Mutating a minibinder against an Acinetobacter RHS repeat protein

The target was an RHS repeat-associated core domain protein from Acinetobacter, possibly a single domain of it.

Target sequence: MLGGSNIYQYAPNPIEWIDPYGLQATKNTCKVSFGHKITRYVSKAEALAIKANNGLVPIIRSNGKPSAKAIWVNDGSDFNPGKEKTRVVITVTEKGRAILNKNVVNDEMLSGESTHPDGIMVKTNEPGAKGIGRNVVPEFTKEIENICIQTKDSDGKWK

Starting minibinder: SDEEIEEYKEAYKTYENLLKKFLKNMEKALKKGDKVDKWFYEFGKKVLKAIRKAGREFLKENQ

Modelled complex:
């Protein structure tokens, strides 16, 4: 893994990437919820765990150790540096949206430790990428209204 | 489809195995008294329970 590499998950508004003739039809389950949508690009295994848990799950490195101290999501971004072909689309309440803007610090100011357990981290060069601190995860999870799993097919379309 | 079902079965197994390794590592750390690892350990146990339940339900629904 990227050495505790933060997996920045970028999500434009999912509707904006949907082809009205094809992708909307294949993603109806992702469009049934109202509310603010964010994404997280993940392995299929983590996506299923997130769905099963009805909430974010620990990031685990291949050696079985924790990978990062914050869980990164895309809130108006589309950052996918690991080129994952699976993502979760998470719909949150207005309160959940507010949590993503509360107690914000810039990750670059944290002197390489990249820990802000009680708040949200952001990065200057990746607008919309937000790191959710571990103590924020439970209260954020309470505001999740829907979790939808999408996979990228061979044509590059999210279904 | 049968291919899609098999992919899901493998994904459930993959995450479960990774999570079991994670919990084993946390048990070693708990033996040393690390309170931070205890928080991750409890979180991981909750998730393991959830994914096992979901995986079994998936198998029942897809024979």
């Amino acid at each position: 893994m990227l050495g505790g590499s933060n997996i920045y998950q970028y999500a434009p508004n999912p509707i904006e990437w949907i082809d009205p003739y094809g992708l909307q039809a294949t993603k109806n389950t992702c469009k049934v919820s109202f509310g603010h949508k964010i994404t997280r690009y993940v392995s299929k295994a983590e996506a299923l765990a997130i769905k099963a848990n009805n909430g974010l799950v620990p990031i685990i490195r291949s050696n079985g150790k924790p990978s990062a101290k914050a869980i990164w999501v895309n809130d108006g971004s589309d950052f996918n540096p690991g080129k994952e072909k699976t993502r979760v689309v998470i719909t949150v309440t207005e309160k959940g949206r507010a949590i993503l803007n509360k107690n914000v610090v810039n990750d670059e100011m944290l002197s390489g430790e990249s820990t802000h357990p009680d708040g949200i981290m952001v990065k200057t060069n990746e607008p919309g990428a937000k790191g959710i601190g571990r103590n924020v995860v439970p209260e954020f999870t309470k505001e999740i209204e829907n979790i939808c799993i999408q996979t990228k097919d061979s044509d590059g379309k999210w279904k | 489809s049968d291919e899609e079902i098999e992919e899901y079965k493998e994904a459930y197994k993959t995450y479960e195995n990774l999570l079991k390794k994670f919990l084993k590592n946390m048990e070693k750390a708990l033996k040393k008294g690390d309170k931070v690892d205890k928080w991750f350990y409890e979180f991981g146990k909750k998730v393991l329970k959830a994914i096992r339940k979901a995986g079994r339900e998936f198998l029942k629904e897809n024979q």

All structures and binding changes here are computational predictions, not experimental observations.

Mutant 1 was E7Q+Y15H+F43M. The binder's Glu7 had formed a salt bridge with target Lys44, Tyr15 had touched Ala45, Glu46 and Ala49 and hydrogen-bonded to the Pro58 backbone, and Phe43 had rested on Val57 and Pro58. Following these mutations, the target was predicted to be bound far worse than by the baseline. No reliable complex emerged, and the loss could not be pinned on any one mutation.

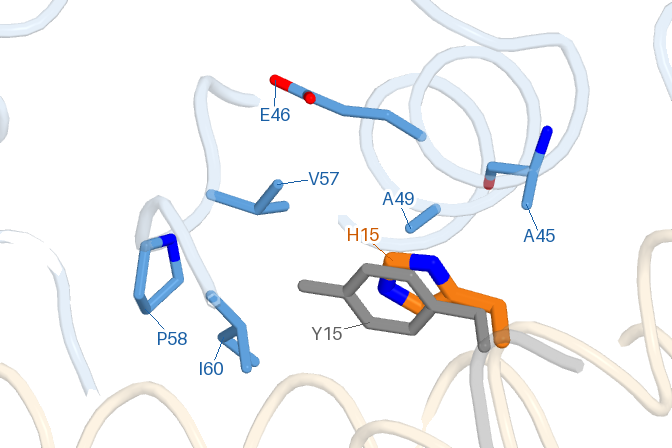
Y15H overlaid on the baseline near target Ala45, Glu46, Ala49 and Pro58, with the old side chain gray, the new one orange and target residues blue. Throughout, dashed lines are the polar contacts of just the one model drawn; the text goes by what most predictions agree on, which may be fewer bonds.

Mutant 2 was L18I, where leucine had touched target Ile60 and Ser62. Predicted affinity decreased. Isoleucine kept Ile60 but lost Ser62, perhaps because branching closer to the backbone shortened its reach.

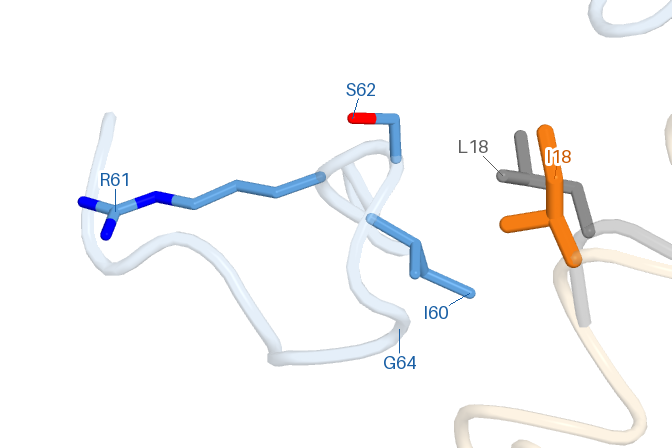
L18I beside target Ile60, Arg61, Ser62 and Gly64.

Mutant 3 was V36A, at a loop valine that had only grazed target Arg134. Modelled with the target, it seemed no different as a binder. Alanine made no lasting contact, so the valine had probably contributed little. The baseline stayed.

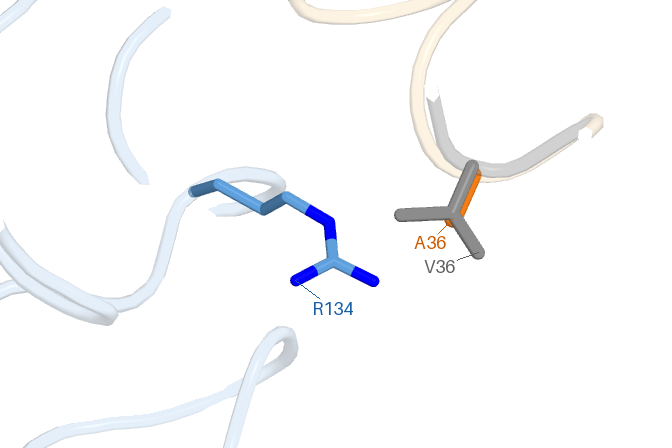
V36A near target Arg134.

Mutant 4 was E7L, replacing the salt-bridge partner of target Lys44. The predicted change in binding was a decrease. Leucine found no steady partner, and the binder's Tyr8 moved from Lys44 to Leu48. The lysine apparently favored an opposite charge here.

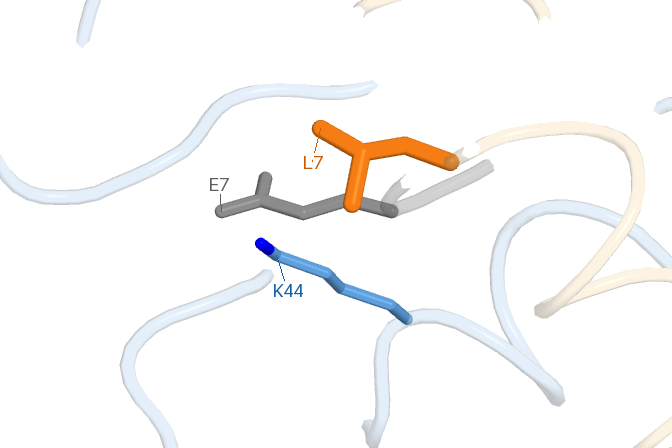
E7L beside target Lys44.

Mutant 5 was K46S, where lysine had brushed target Asn53. The prediction made it a likely setback. Serine did not engage the target, and the binder also lost Tyr12's contact with Leu48 and Asn25's hydrogen bond to the Gly64 backbone. The slight local contact hardly explained this, though serine's weak helix preference may have mattered.

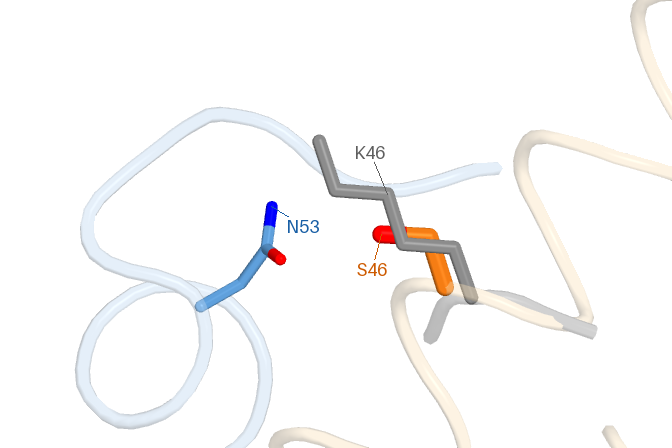
K46S near target Asn53.

Mutant 6 was A11L+L19F+I51L. Ala11 had sat against target Lys44 and Ala45, Leu19 against Ile60, and Ile51 against Ala49. The target was expected to be bound far worse than by the baseline. The binder could not be placed with confidence. Larger side chains at 11 or 19 may have crowded the interface, but neither was tested alone.

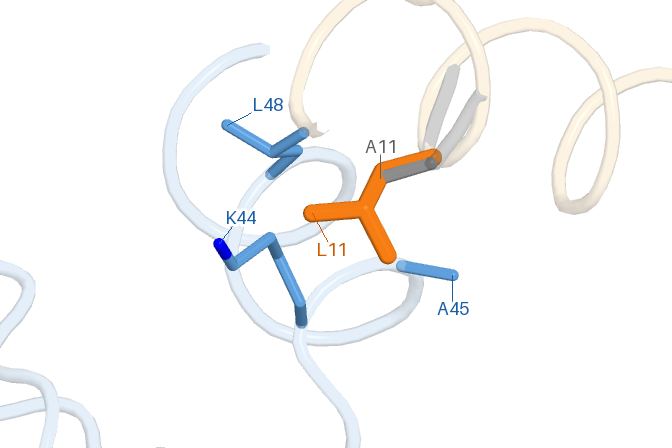
A11L laid onto the earlier design's pose, near target Lys44, Ala45 and Leu48.

Mutant 7 was L18F+L19Y+A50G. Both leucines had touched target Ile60, Leu18 had also reached Ser62, and Ala50 had met Ala52. Computed affinity fell sharply, and no trustworthy binding mode was found. Bulky rings around Ile60 and a helix-loosening glycine were both plausible causes.

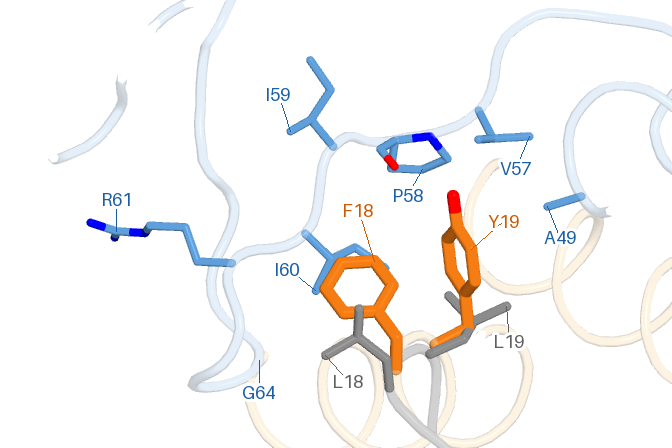
L18F+L19Y laid onto the earlier design's pose, around target Pro58, Ile59 and Ile60.

Mutant 8 was K21L, where lysine had lain along target Asn63 and Gly64. In the model it seemed to bind about as well as the baseline, which was kept. Leucine touched the same residues, suggesting that a carbon chain sufficed without the charge.

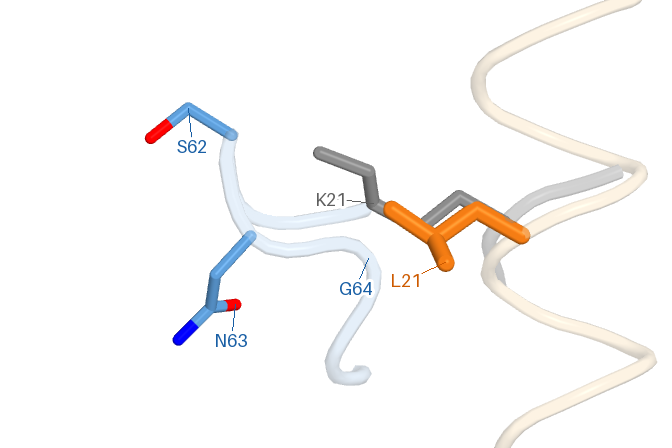
K21L beside target Ser62, Asn63 and Gly64.

Mutant 9 was F43Y, at the ring resting on target Val57 and Pro58. There was essentially no predicted change in binding, so it was not adopted. Tyrosine hydrogen-bonded to Asn53 and the Leu56 backbone and touched Pro58 and Val137. Those bonds may only have repaid the cost of removing water from its hydroxyl.

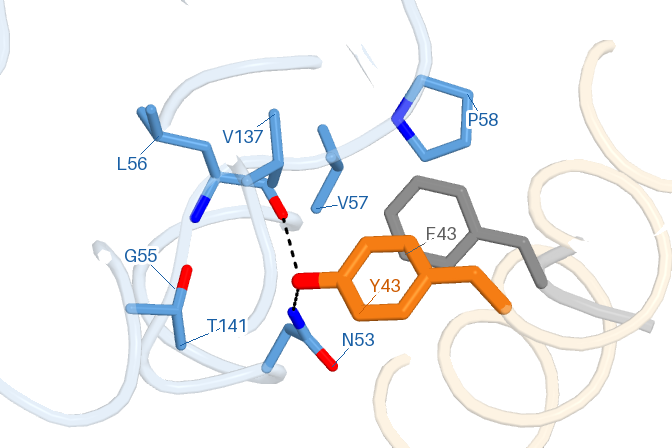
F43Y among target Asn53, Leu56, Val57, Pro58 and Val137.

Mutant 10 was F43W, replacing the same phenylalanine over target Val57 and Pro58. It was predicted to be a large improvement and became the baseline. Tryptophan kept both contacts, added Leu56, Ile71 and Val137, and hydrogen-bonded to the Leu56 backbone. The broader indole probably filled this hydrophobic patch better than the smaller rings, while offering an NH to the backbone.

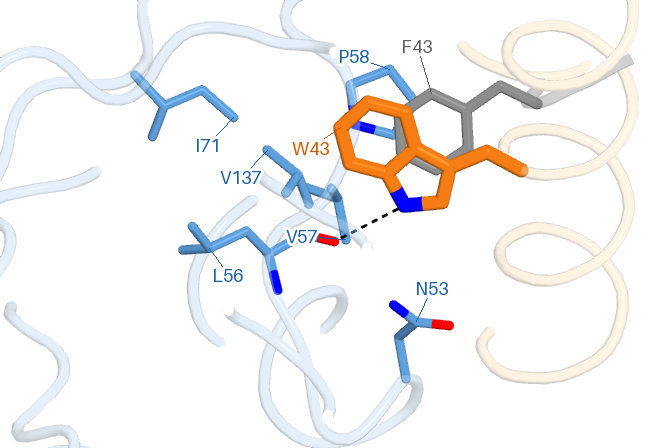
F43W among target Leu56, Val57, Pro58, Ile71 and Val137.

Mutant 11 was N25H, where asparagine had hydrogen-bonded to the backbone of target Gly64. Following N25H, the target was predicted to be bound better, and the mutation was carried forward. Histidine bonded to the Asn63 backbone instead and lay against Gly64 and Lys65, while the binder's Met26 gained Pro66. A polar ring able to both bond and cover the loop seemingly outweighed losses at binder Tyr15 and Leu19.

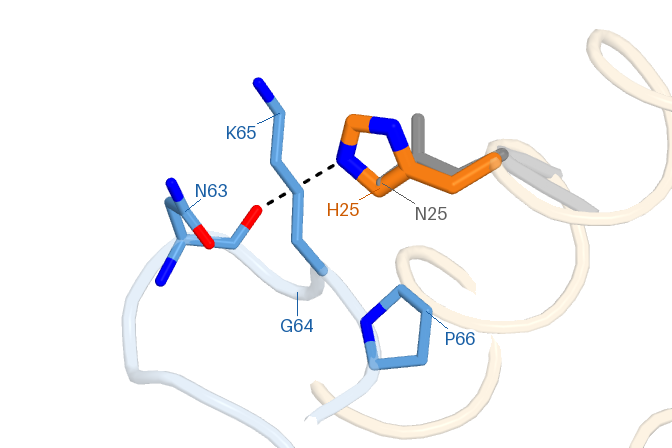
N25H beside target Asn63, Gly64, Lys65 and Pro66.

Mutant 12 was W43E, replacing the tryptophan that had covered target Leu56, Val57, Pro58, Ile71 and Val137. Predicted affinity decreased, so the baseline stayed. Glutamate made only a hydrogen bond to Asn53, which by itself probably could not make up for the lost hydrophobic contact.

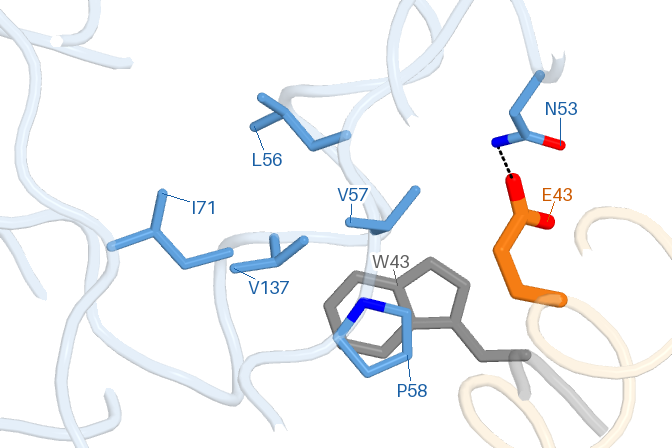
W43E near target Asn53, Leu56, Val57, Pro58, Ile71 and Val137.

Mutant 13 was K21L+F40D+W43E. Lys21 had been skimming target Asn63 and Gly64, Phe40 had touched Pro58 and Pro66, and Trp43 had occupied the hydrophobic patch. The modelled variant seemed a stronger binder, and all three mutations entered the baseline. Asp40 formed a salt bridge with Arg134, which the binder's Asp37 now touched too. Glu43 hydrogen-bonded to Asn53 and met Pro58, and Leu21 lay on Gly64. Since W43E alone had scored worse and K21L had been neutral earlier, the salt bridge was an appealing explanation, but F40D was never isolated.

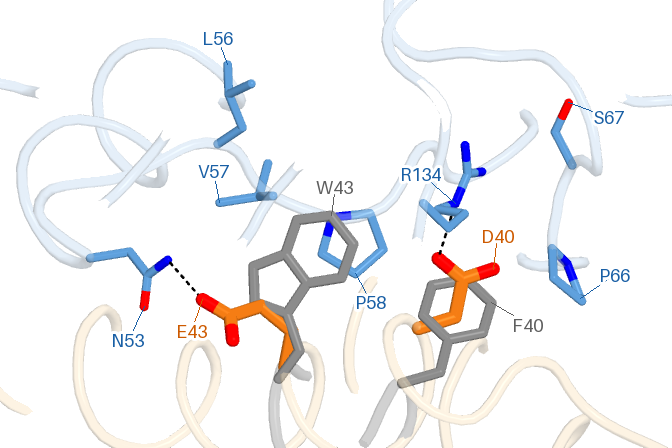
W43E+F40D near target Asn53, Pro58, Pro66 and Arg134.

Mutant 14 was F22V+W39S+E61S. Phe22 had touched target Pro58, Ile60 and Pro66, and Glu61 had no regular partner. Trp39, originally against Arg134, by now also covered Pro138 and the patch once held by Trp43. The predicted change in binding was a large decrease, with no dependable complex. Losing the two aromatic anchors was the likely cause, though their shares could not be separated.

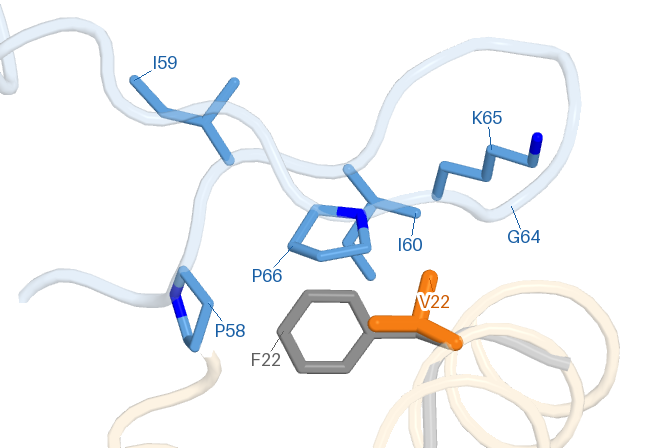
F22V laid onto the earlier design's pose, near target Pro58, Ile60 and Pro66.

Mutant 15 was D40W+A50E+I51T. Asp40 had paired with target Arg134, Ala50 had touched Ala52, and Ile51 had touched Leu48 and Ala49. This was predicted to be a major setback. Trp40 contacted Pro58, Ile71 and Arg134 without a salt bridge, while the binder's Trp39 lost Leu56, Val57 and Pro58. Glu50 only grazed Ala52 and Asn53, and Thr51 traded its hydrophobic contacts for a hydrogen bond to Asn53. The tryptophans may have competed for space, but any of the mutations could have contributed.

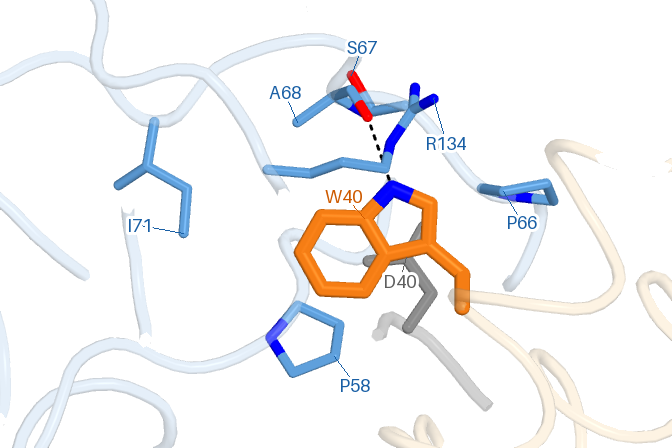
D40W among target Pro58, Pro66, Ile71 and Arg134.

Mutant 16 was K46L, where lysine by now hydrogen-bonded to both the side chain and backbone of target Asn53. The target was expected to be bound about as well as by the baseline, which was retained. Leucine only brushed Asn53, so those bonds seemed dispensable. Compared with the earlier serine, this hinted that a longer, helix-friendly residue mattered more than charge, although the backgrounds differed.

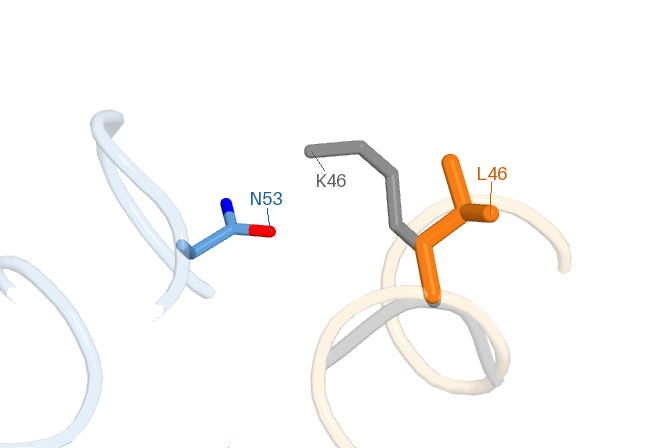
K46L near target Asn53.

Mutant 17 was E57F, at a glutamate with no persistent target contact. Predicted affinity stayed put, as did the baseline. Phenylalanine found no partner either, so the added hydrophobic surface apparently went unused.

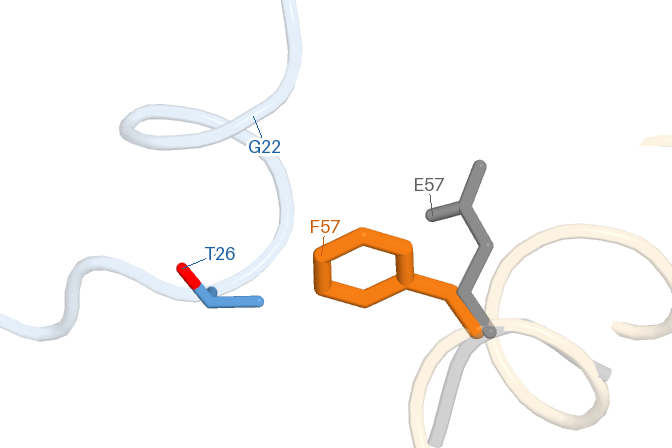
E57F with the old binder laid onto the new pose, showing target Gly22 and Thr26.

Mutant 18 was G44A, where glycine had just reached target Pro58. The modelled variant seemed no different as a binder and was not kept. Alanine's contact was equally faint, suggesting room for a methyl group but little reward for it.

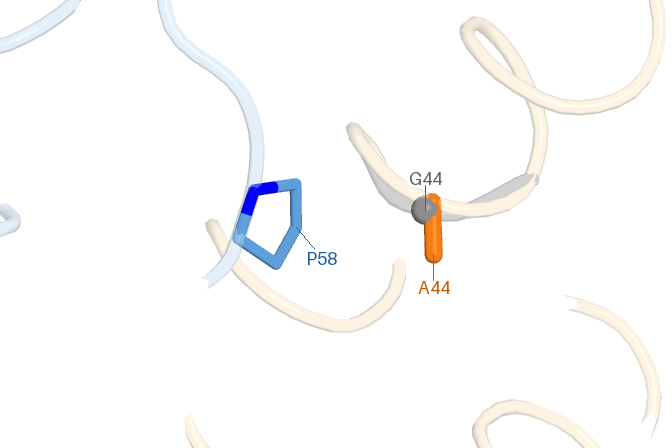
G44A near target Pro58.

Mutant 19 was F58R, at a binder phenylalanine that had no stable contact with the target. The predicted change in binding was a large decrease. Arginine made no stable contact either, so the interface did not explain the result. Phe58 may have helped hold the binder's helices together.

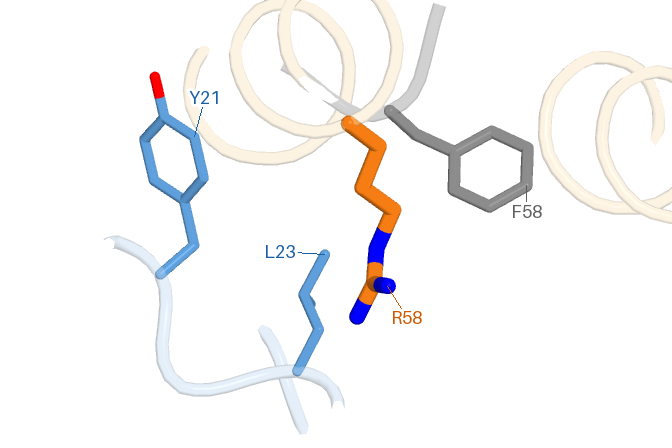
F58R with target Tyr21 and Leu23.

The best design overall was mutant 13, carrying K21L+N25H+F40D+F43E relative to the start. It had a confidently modelled interface and was predicted to bind far better than the starting design.

Final sequence: SDEEIEEYKEAYKTYENLLKLFLKHMEKALKKGDKVDKWDYEEGKKVLKAIRKAGREFLKENQ

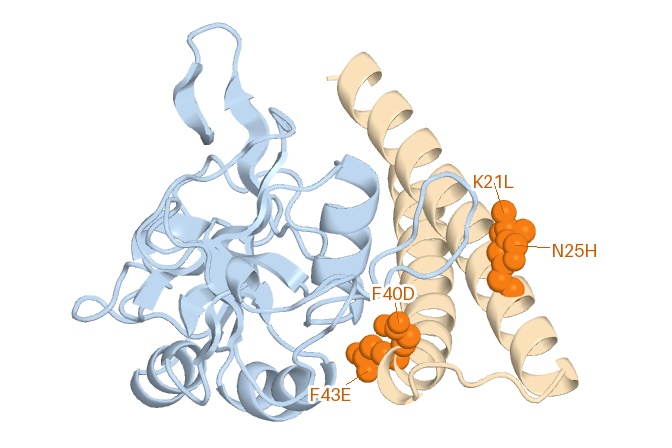
The whole final complex, with the target pale blue, the binder pale orange and side chains that differ from the start as orange spheres.

For this target, the predictions favored a hydrophobic center with well-matched polar partners around it. They favored a tryptophan over target Leu56, Val57, Pro58, Ile71 and Val137, supplied first from binder position 43 and finally from 39. In the best design, binder Tyr15, Leu18, Leu19 and Phe22 surrounded target Ile60, while Ala11, Ala50 and Ile51 fitted against the target helix running from Lys44 to Asn53.

Around that center, the predictions favored an acid at binder position 7 for target Lys44 and histidine at 25 for the Asn63 to Lys65 loop. They also favored aspartate at 40 facing Arg134 and glutamate at 43 facing Asn53, but only as part of the combination with Leu21. Binder positions 21, 36, 44 and 57 tolerated the substitutions tried, and 46 accepted leucine.

The single mutations to avoid, by these predictions, were E7L, L18I, K46S, F58R and W43E on its own. Combinations that shrank the aromatic anchors or added bulk at 11, 18, 19 or 40 also fared badly, although the responsibility of each mutation remained uncertain.